# Reading the interface between a minibinder and a KTSC domain-containing protein

The target is a KTSC domain-containing protein from a marine sediment metagenome: MTIKEFEIQYALGSLSEYTKDQLAYDSDTSKGILIILSTDKNYSIRYRVAGNFNTPKEVLTKLSVDKDWYVKWRAIRHMSGDLNK

The starting design is a 94-residue minibinder: LYEIIVSLLEEAKKTKDPKVRLSKFKILKKLGKKVKELSEEELREIKKLVVEVFKKVEEDEEEIGYSEEVFKIYTEGMRALSEFMSKVQEVLNQ

This is the structural model for those sequences.
Amino acid sequence: MTIKEFEIQYALGSLSEYTKDQLAYDSDTSKGILIILSTDKNYSIRYRVAGNFNTPKEVLTKLSVDKDWYVKWRAIRHMSGDLNK
Amino acid sequence: LYEIIVSLLEEAKKTKDPKVRLSKFKILKKLGKKVKELSEEELREIKKLVVEVFKKVEEDEEEIGYSEEVFKIYTEGMRALSEFMSKVQEVLNQ
Repeated sequence: MTIKEFEIQYALGSLSEYTKDQLAYDSDTSKGILIILSTDKNYSIRYRVAGNFNTPKEVLTKLSVDKDWYVKWRAIRHMSGDLNK
Repeated sequence: LYEIIVSLLEEAKKTKDPKVRLSKFKILKKLGKKVKELSEEELREIKKLVVEVFKKVEEDEEEIGYSEEVFKIYTEGMRALSEFMSKVQEVLNQ
């Protein structure tokens, strides 16, 4: 899925929670899509973005102060190199 | 109270069944309003155990596979446990 196609579908609200989860999980998902998904209202999507190795450092820093404890914890572990611990 | 919470967390850590875990996490979420009754030492031990449970859930999610139905159960369960952990953290942080 291209970033342009994603932006349109996301703005329309036509992406299911499951589809967003798979995009946030996939190691091939572009940085642009991950940046957008990092602000999703659903904590589980932000959690996936926090765990994706392609997520930009600046986005991880933002997620490390996320309102949801689980999202915050995953981002902190990722930046510390402890994600698999 | 403490013993009940520990028992629920240990049971959730032992099982790989996401439905069984979800039932335990829902009970924990309801008990979250009572955690202020626990000592700081007890709350810190509960926090450590919750972290272990989250790690086990992450490991098991990698193994169980990936369907929309399993995703929904996992997401609901993790939300319930995260809400419980948030209550524990609130009391610890005052």

The target site is mostly helical. It offers an aromatic patch (Trp69, Tyr70, Trp73), further tyrosines (including Tyr18, Tyr43 and Tyr47) and positive charge (Arg48, Arg74, Arg77). The binder meets it with helices 3 and 4 and the loop between them.

Every structure and binding outcome here is computed, and none is measured. Each variant is made from the running best, initially the starting design, and compared with it. Residues below belong to the binder unless marked as the target's.

## Variant 1

What happens to predicted affinity when Glu58 to Asn and Glu68 to Lys are introduced?

Result: Predicted affinity falls. Glu58 forms salt bridges with target Arg74 and Arg77 and hydrogen bonds with target Tyr47 and Tyr70, while Glu68 rests against target Tyr18. The variant cannot be placed reliably, so its contacts are unknown. The shorter, neutral Asn plausibly suits the arginines less, though the charge reversal at 68 may contribute.

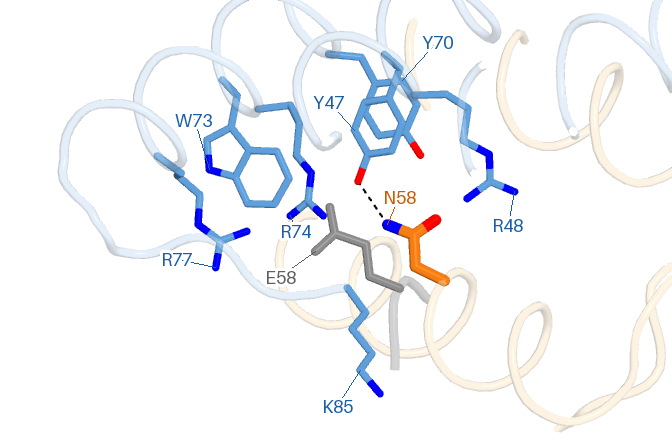
Glu58 to Asn, with the old side chain gray, the new one orange, and target residues including Arg74 and Arg77 blue. These views use one predicted model apiece and draw its polar contacts as dashes; the text follows the consensus of the predictions, so the two can differ.

## Variant 2

Claim: Phe71 to Ile with Arg79 to Val improves on the running best. Agree or disagree?

Result: Disagree; it is predicted to bind far worse. On helix 4, Phe71 lies against target Glu17, Tyr18 and Asp21, and Arg79 meets target Tyr43 through packing and a backbone hydrogen bond. No dependable pose emerges. Both replacements are smaller and beta-branched, which may cost reach and helix stability.

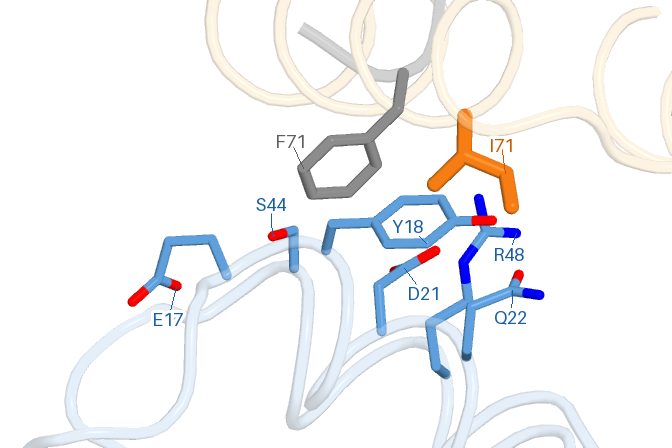
Phe71 to Ile, with target residues including Glu17, Tyr18 and Asp21.

## Variant 3

Would Phe54 to Ile with Glu58 to Tyr help or hurt the interaction?

Result: Hurt, and badly, in the prediction. Phe54 on helix 3 nestles against target Trp69, Tyr70 and Trp73. The new arrangement is uncertain, but the pair removes both a ring facing this patch and the acid facing the target arginines. Either loss could matter.

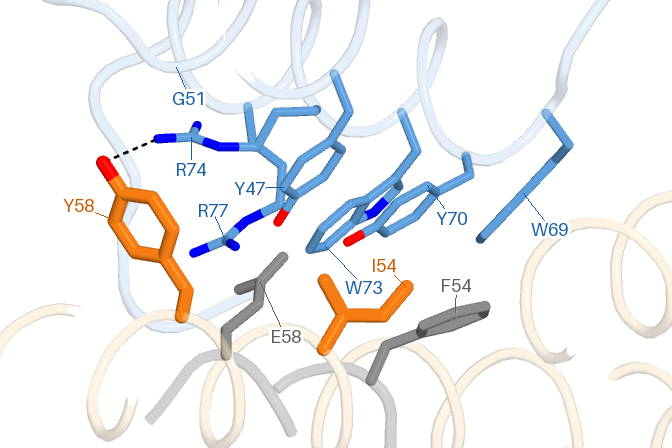
Phe54 to Ile and Glu58 to Tyr, with target residues including Trp69, Tyr70, Trp73 and Arg74.

## Variant 4

How would you describe the impact of Glu58 to Gln and Glu68 to Asp on binding?

Result: Strongly negative, as computed. Both changes look conservative, yet the binder finds no convincing placement. Gln keeps roughly the shape of Glu without its charge, suggesting that the salt bridges matter. The shorter Asp68 might also reach target Tyr18 less well.

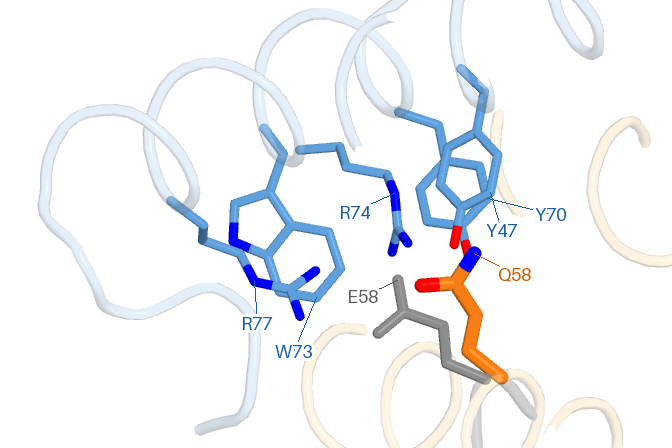
Glu58 to Gln, laid onto the earlier design's pose, with target Tyr47, Tyr70, Trp73, Arg74 and Arg77.

## Variant 5

May I ask whether Phe54 to Met with Glu58 to Lys is bad news for binding?

Result: Yes, predicted binding is weaker. Lys would bring positive charge toward target Arg74 and Arg77, and Met lacks a flat face for the aromatic patch. These are inferences from the starting contacts, since the variant's own pose is unreliable.

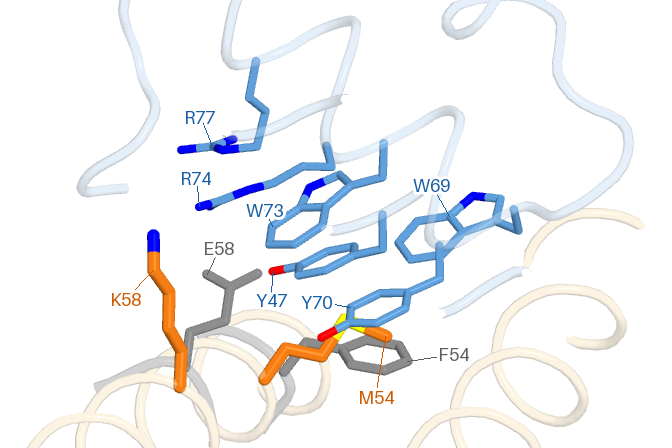
Phe54 to Met and Glu58 to Lys, with target residues including Trp73, Arg74 and Arg77.

## Variant 6

After Glu58 to Ile and Phe71 to Ile, does binding go down?

Result: Yes, predicted binding drops sharply. An Ile side chain can make neither the salt bridges nor the hydrogen bonds of Glu58, and probably covers target Tyr18 less fully than Phe71. The modelled complex is too uncertain to confirm either explanation.

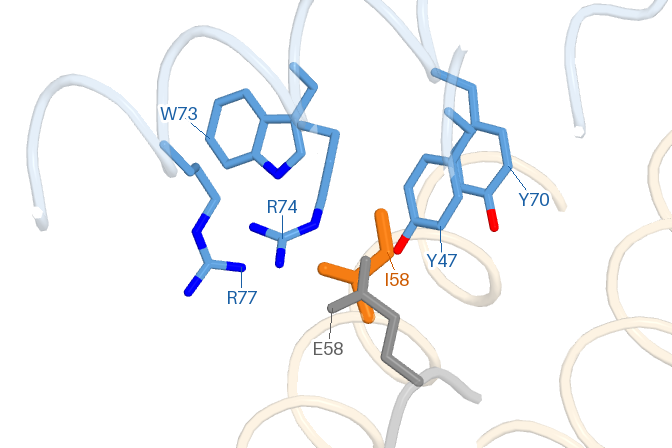
Glu58 to Ile, with target Tyr47, Tyr70, Trp73, Arg74 and Arg77.

## Variant 7

What happens to affinity with Glu58 to Ala and Phe71 to Arg?

Result: Computed affinity falls steeply. Ala removes the acid at 58. Arg71 could in principle pair with target Glu17 or Asp21, but no trustworthy pose shows this, and any such benefit fails to rescue the pair.

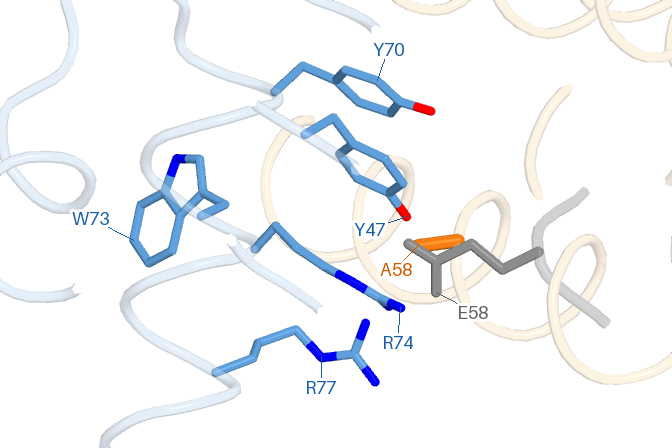
Glu58 to Ala, with target Tyr47, Tyr70, Trp73, Arg74 and Arg77.

## Variant 8

Claim: Tyr66 to Asp with Arg79 to Tyr makes a better binder. Agree or disagree?

Result: Disagree; it is expected to bind worse. From the loop, Tyr66 leans on target Tyr18 and Gln22 and hydrogen-bonds to target Asp21 and Arg48. Asp lacks that reach and may repel target Asp21, while Tyr79 may fit differently against target Tyr43. The new contacts remain unresolved.

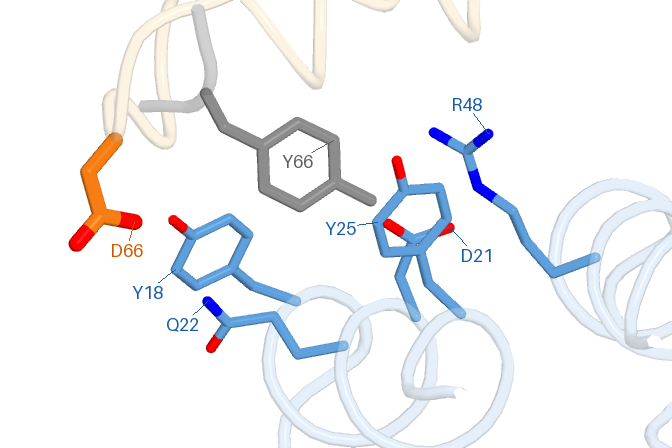
Tyr66 to Asp, laid onto the earlier design's pose, with target residues including Tyr18, Asp21 and Arg48.

## Variant 9

Would Lys55 to Tyr with Glu58 to Ile help or hurt?

Result: Hurt, by a large predicted margin. Lys55 on helix 3 lies along target Trp73, where a ring might seem welcome. However, the binder has no clear seat on the target, as in every variant so far that replaces Glu58. That pattern implicates the lost acid without clearing Tyr55.

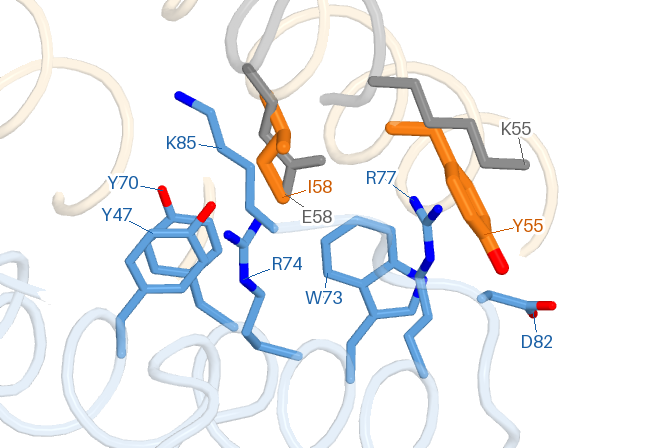
Lys55 to Tyr and Glu58 to Ile, with target residues including Trp73, Arg74 and Arg77.

## Variant 10

How would you describe the impact of Glu68 to Leu and Phe71 to His?

Result: Negative, according to the prediction. Both original residues touch target Tyr18, and their replacements cannot be located with confidence. His keeps a ring, but a smaller, more polar one that may pack less well. Leu68 could also be responsible. The starting design remains the running best.

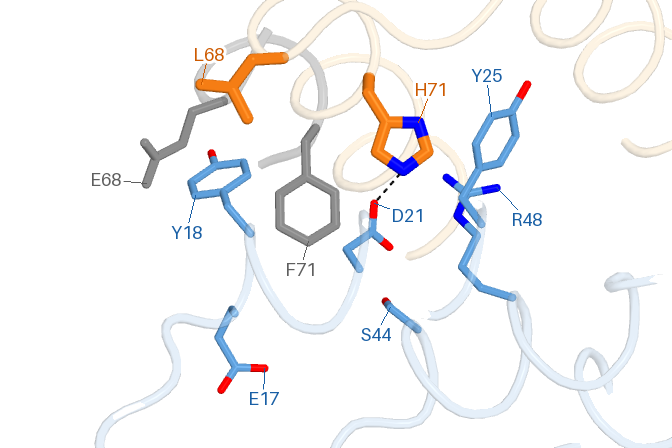
Glu68 to Leu and Phe71 to His, with target residues including Glu17, Tyr18 and Asp21.

## Variant 11

Is Val51 to Glu with Arg79 to Lys bad news for binding?

Result: No, the prediction is good news. Glu51 on helix 3 touches target Trp73 as Val did. Lys79 keeps the packing and backbone hydrogen bond with target Tyr43 and adds a salt bridge to target Asp68. Ser82 also gains a hydrogen bond to the backbone of target Tyr70.

In exchange, Glu58 loses its hydrogen bond to target Tyr47, and Tyr66 gives up its packing against target Tyr18 and its bond to target Asp21. The new polar contacts plausibly outweigh these losses, though neither change is tested alone. Both are carried forward.

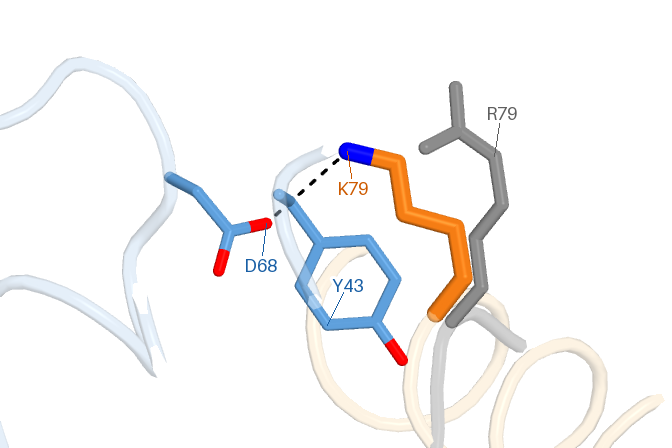
Arg79 to Lys, with target Tyr43 and Asp68.

## Variant 12

After Tyr74 to Gln and Ser86 to Gly, does binding go down?

Result: No, predicted binding goes up, and both changes join the running best. These helix 4 positions are peripheral: Tyr74 has no lasting target contact, Gln74 only grazes target Tyr43, and position 86 brushes target Trp69 before and after.

The benefit may be indirect. Glu58 regains its hydrogen bond to target Tyr47 and settles against target Trp73, while losing its bond to target Tyr70. Thr75 gains a hydrogen bond to target Ser44.

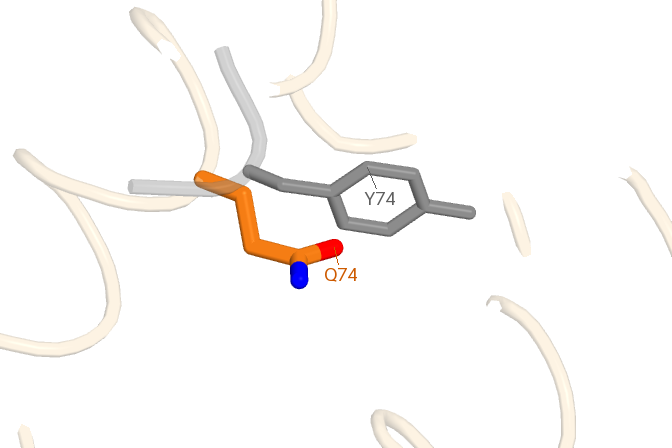
Tyr74 to Gln, with no target residue near enough to draw.

## Variant 13

What happens to affinity with Glu61 to Gln and Glu68 to Ile?

Result: Modelled affinity falls a long way. Glu61 on helix 3 forms a salt bridge with target Arg48, which neutral Gln hardly touches. Ile68 still meets target Tyr18, so the lost charge pair is the likelier cause, though it is not isolated.

Elsewhere, Glu58 trades its contact with target Trp73 for a hydrogen bond to target Tyr70, Thr75 loses its bond to target Ser44, and Met78 leaves target Tyr43.

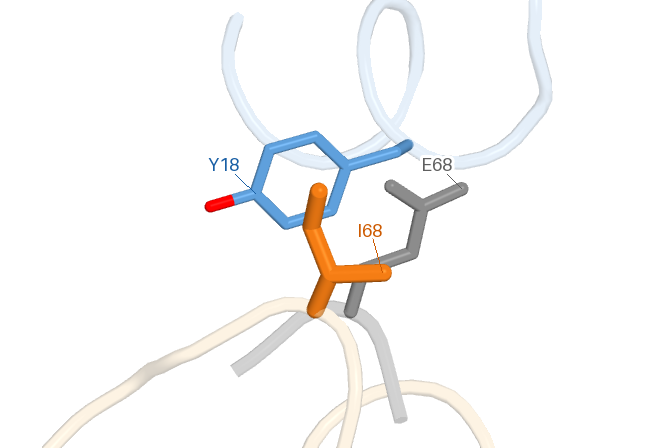
Glu68 to Ile, with target Tyr18.

## Variant 14

Claim: Phe54 to Trp with Ser67 to Thr beats the running best. Agree or disagree?

Result: Agree, it is predicted to bind better. Trp54 meets target Trp69, Tyr70 and Trp73 just as Phe did, and its larger ring system may cover them more fully. In the loop, position 67 only skims target Tyr18 as either residue, although Thr could influence the loop's shape. Both changes are kept.

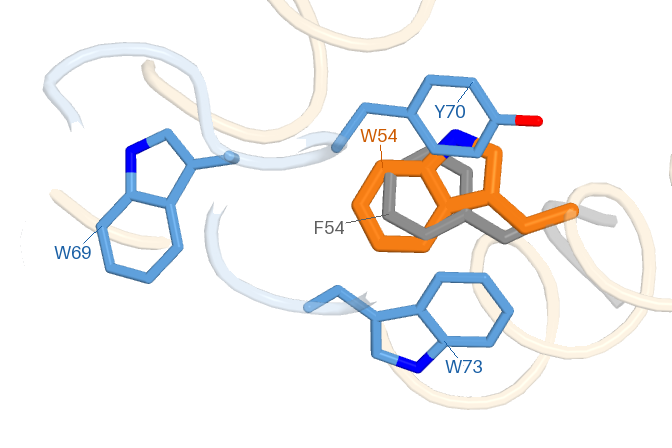
Phe54 to Trp, with target Trp69, Tyr70 and Trp73.

## Variant 15

Would Trp54 to Tyr with Glu62 to Lys help or hurt?

Result: Hurt, as modelled. Tyr54 retains target Tyr70 and Trp73 but loses target Trp69. On the same helix, Glu62 hydrogen-bonds to target Tyr25, whereas Lys62 loses that bond and sits near the like charge of target Lys85. Reduced coverage and repulsion could both contribute.

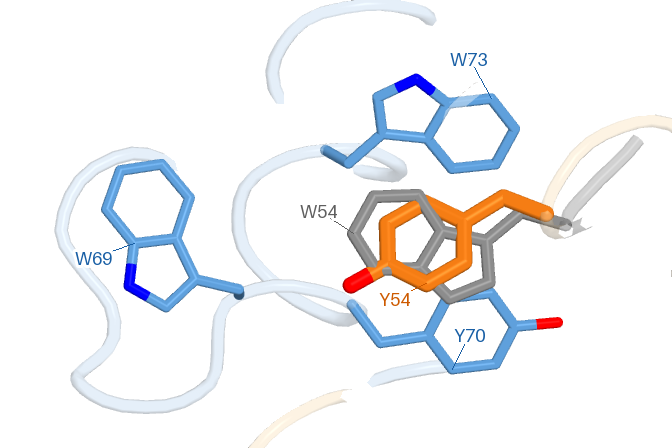
Trp54 to Tyr, with target Trp69, Tyr70 and Trp73.

## Variant 16

How would you describe the impact of Lys14 to Glu and Lys55 to Glu?

Result: Negligible, in the prediction. Position 14 on helix 1 makes no consistent target contact either way. Glu55 lies against target Trp73 as Lys did, suggesting that this contact depends more on the side chain's carbon stretch than on its charge. Neither change is kept.

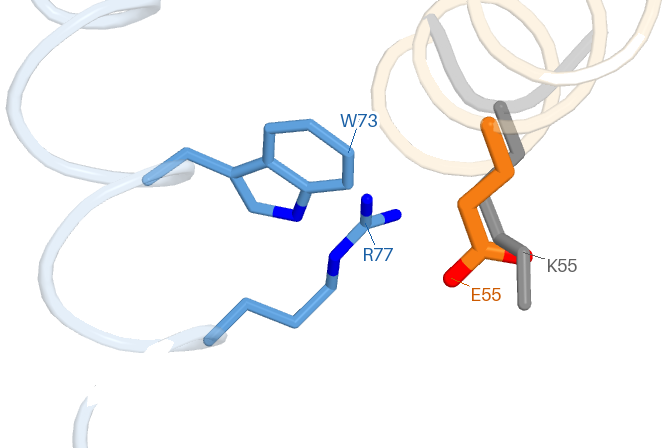
Lys55 to Glu, with target Trp73 and Arg77.

## Variant 17

Might Tyr2 to Phe with Lys55 to Glu be bad news for binding?

Result: Neither good nor bad; predicted binding is about level. Position 2 on helix 1 has no persistent target partner with or without its hydroxyl, and Glu55 again stays against target Trp73. The running best is unchanged.

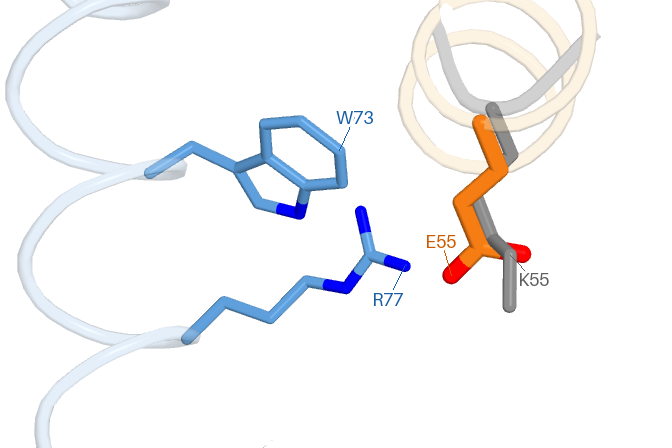
Lys55 to Glu in this variant, with target Trp73 and Arg77.

## Variant 18

After Tyr2 to Phe and Glu40 to Lys, does binding go down?

Result: Yes, predicted binding goes down a great deal. Neither position engages the target steadily before or after, so the contacts do not explain it. Because Phe2 is tolerated in variant 17, suspicion falls on the charge reversal at 40, in helix 3, perhaps acting through the binder's own fold.

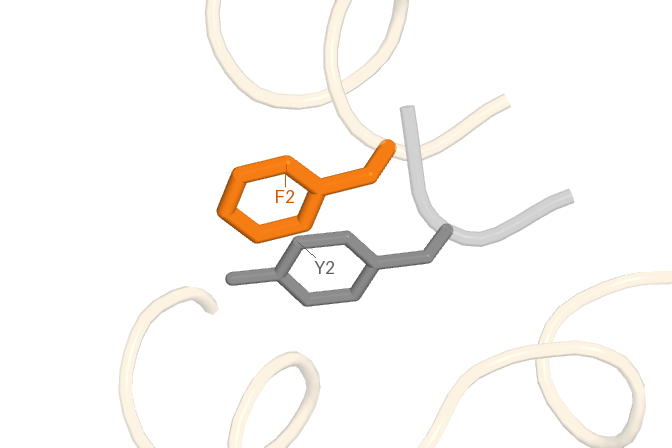
Tyr2 to Phe, with no target residue near enough to draw.

## The overall best design

Variant 14 is the overall best, with a confidently modelled interface and far better predicted binding than the start. It carries Val51 to Glu, Phe54 to Trp, Ser67 to Thr, Tyr74 to Gln, Arg79 to Lys and Ser86 to Gly.

Its sequence is: LYEIIVSLLEEAKKTKDPKVRLSKFKILKKLGKKVKELSEEELREIKKLVEEVWKKVEEDEEEIGYTEEVFKIQTEGMKALSEFMGKVQEVLNQ

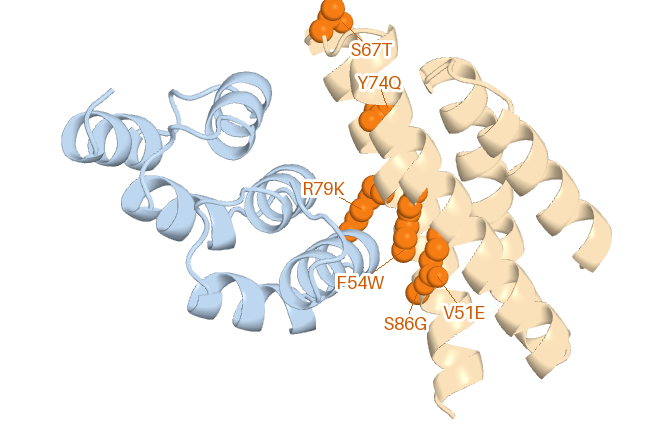
The final complex, with the target pale blue, the binder pale orange, and side chains that differ from the start as orange spheres.

## What this target wants

Since the changes come in pairs, preferences at single positions are inferences. On helix 3, the predictions favor a large aromatic at 54, best Trp, against target Trp69, Tyr70 and Trp73. They also favor acids: Glu58 for target Arg74 and Arg77, Glu61 for target Arg48, and Glu62 for target Tyr25. Positions 51 and 55, beside target Trp73, appear more tolerant.

Along the loop and helix 4, the predictions favor the rings of Tyr66 and Phe71 near target Tyr18, and Lys79 reaching target Asp68. Thr75 and Met78 pack around target Tyr43, Ser82 supplies a small hydrogen-bonding group, and Met85 and Gln89 rest against target Trp69.

The predictions argue against removing the acids at 58, 61 and 62 or shrinking the rings at 54, 66 and 71. Every variant replacing Glu68 also fares worse, though always alongside another suspect change. Even a charge reversal outside the interface, as at 40, deserves caution.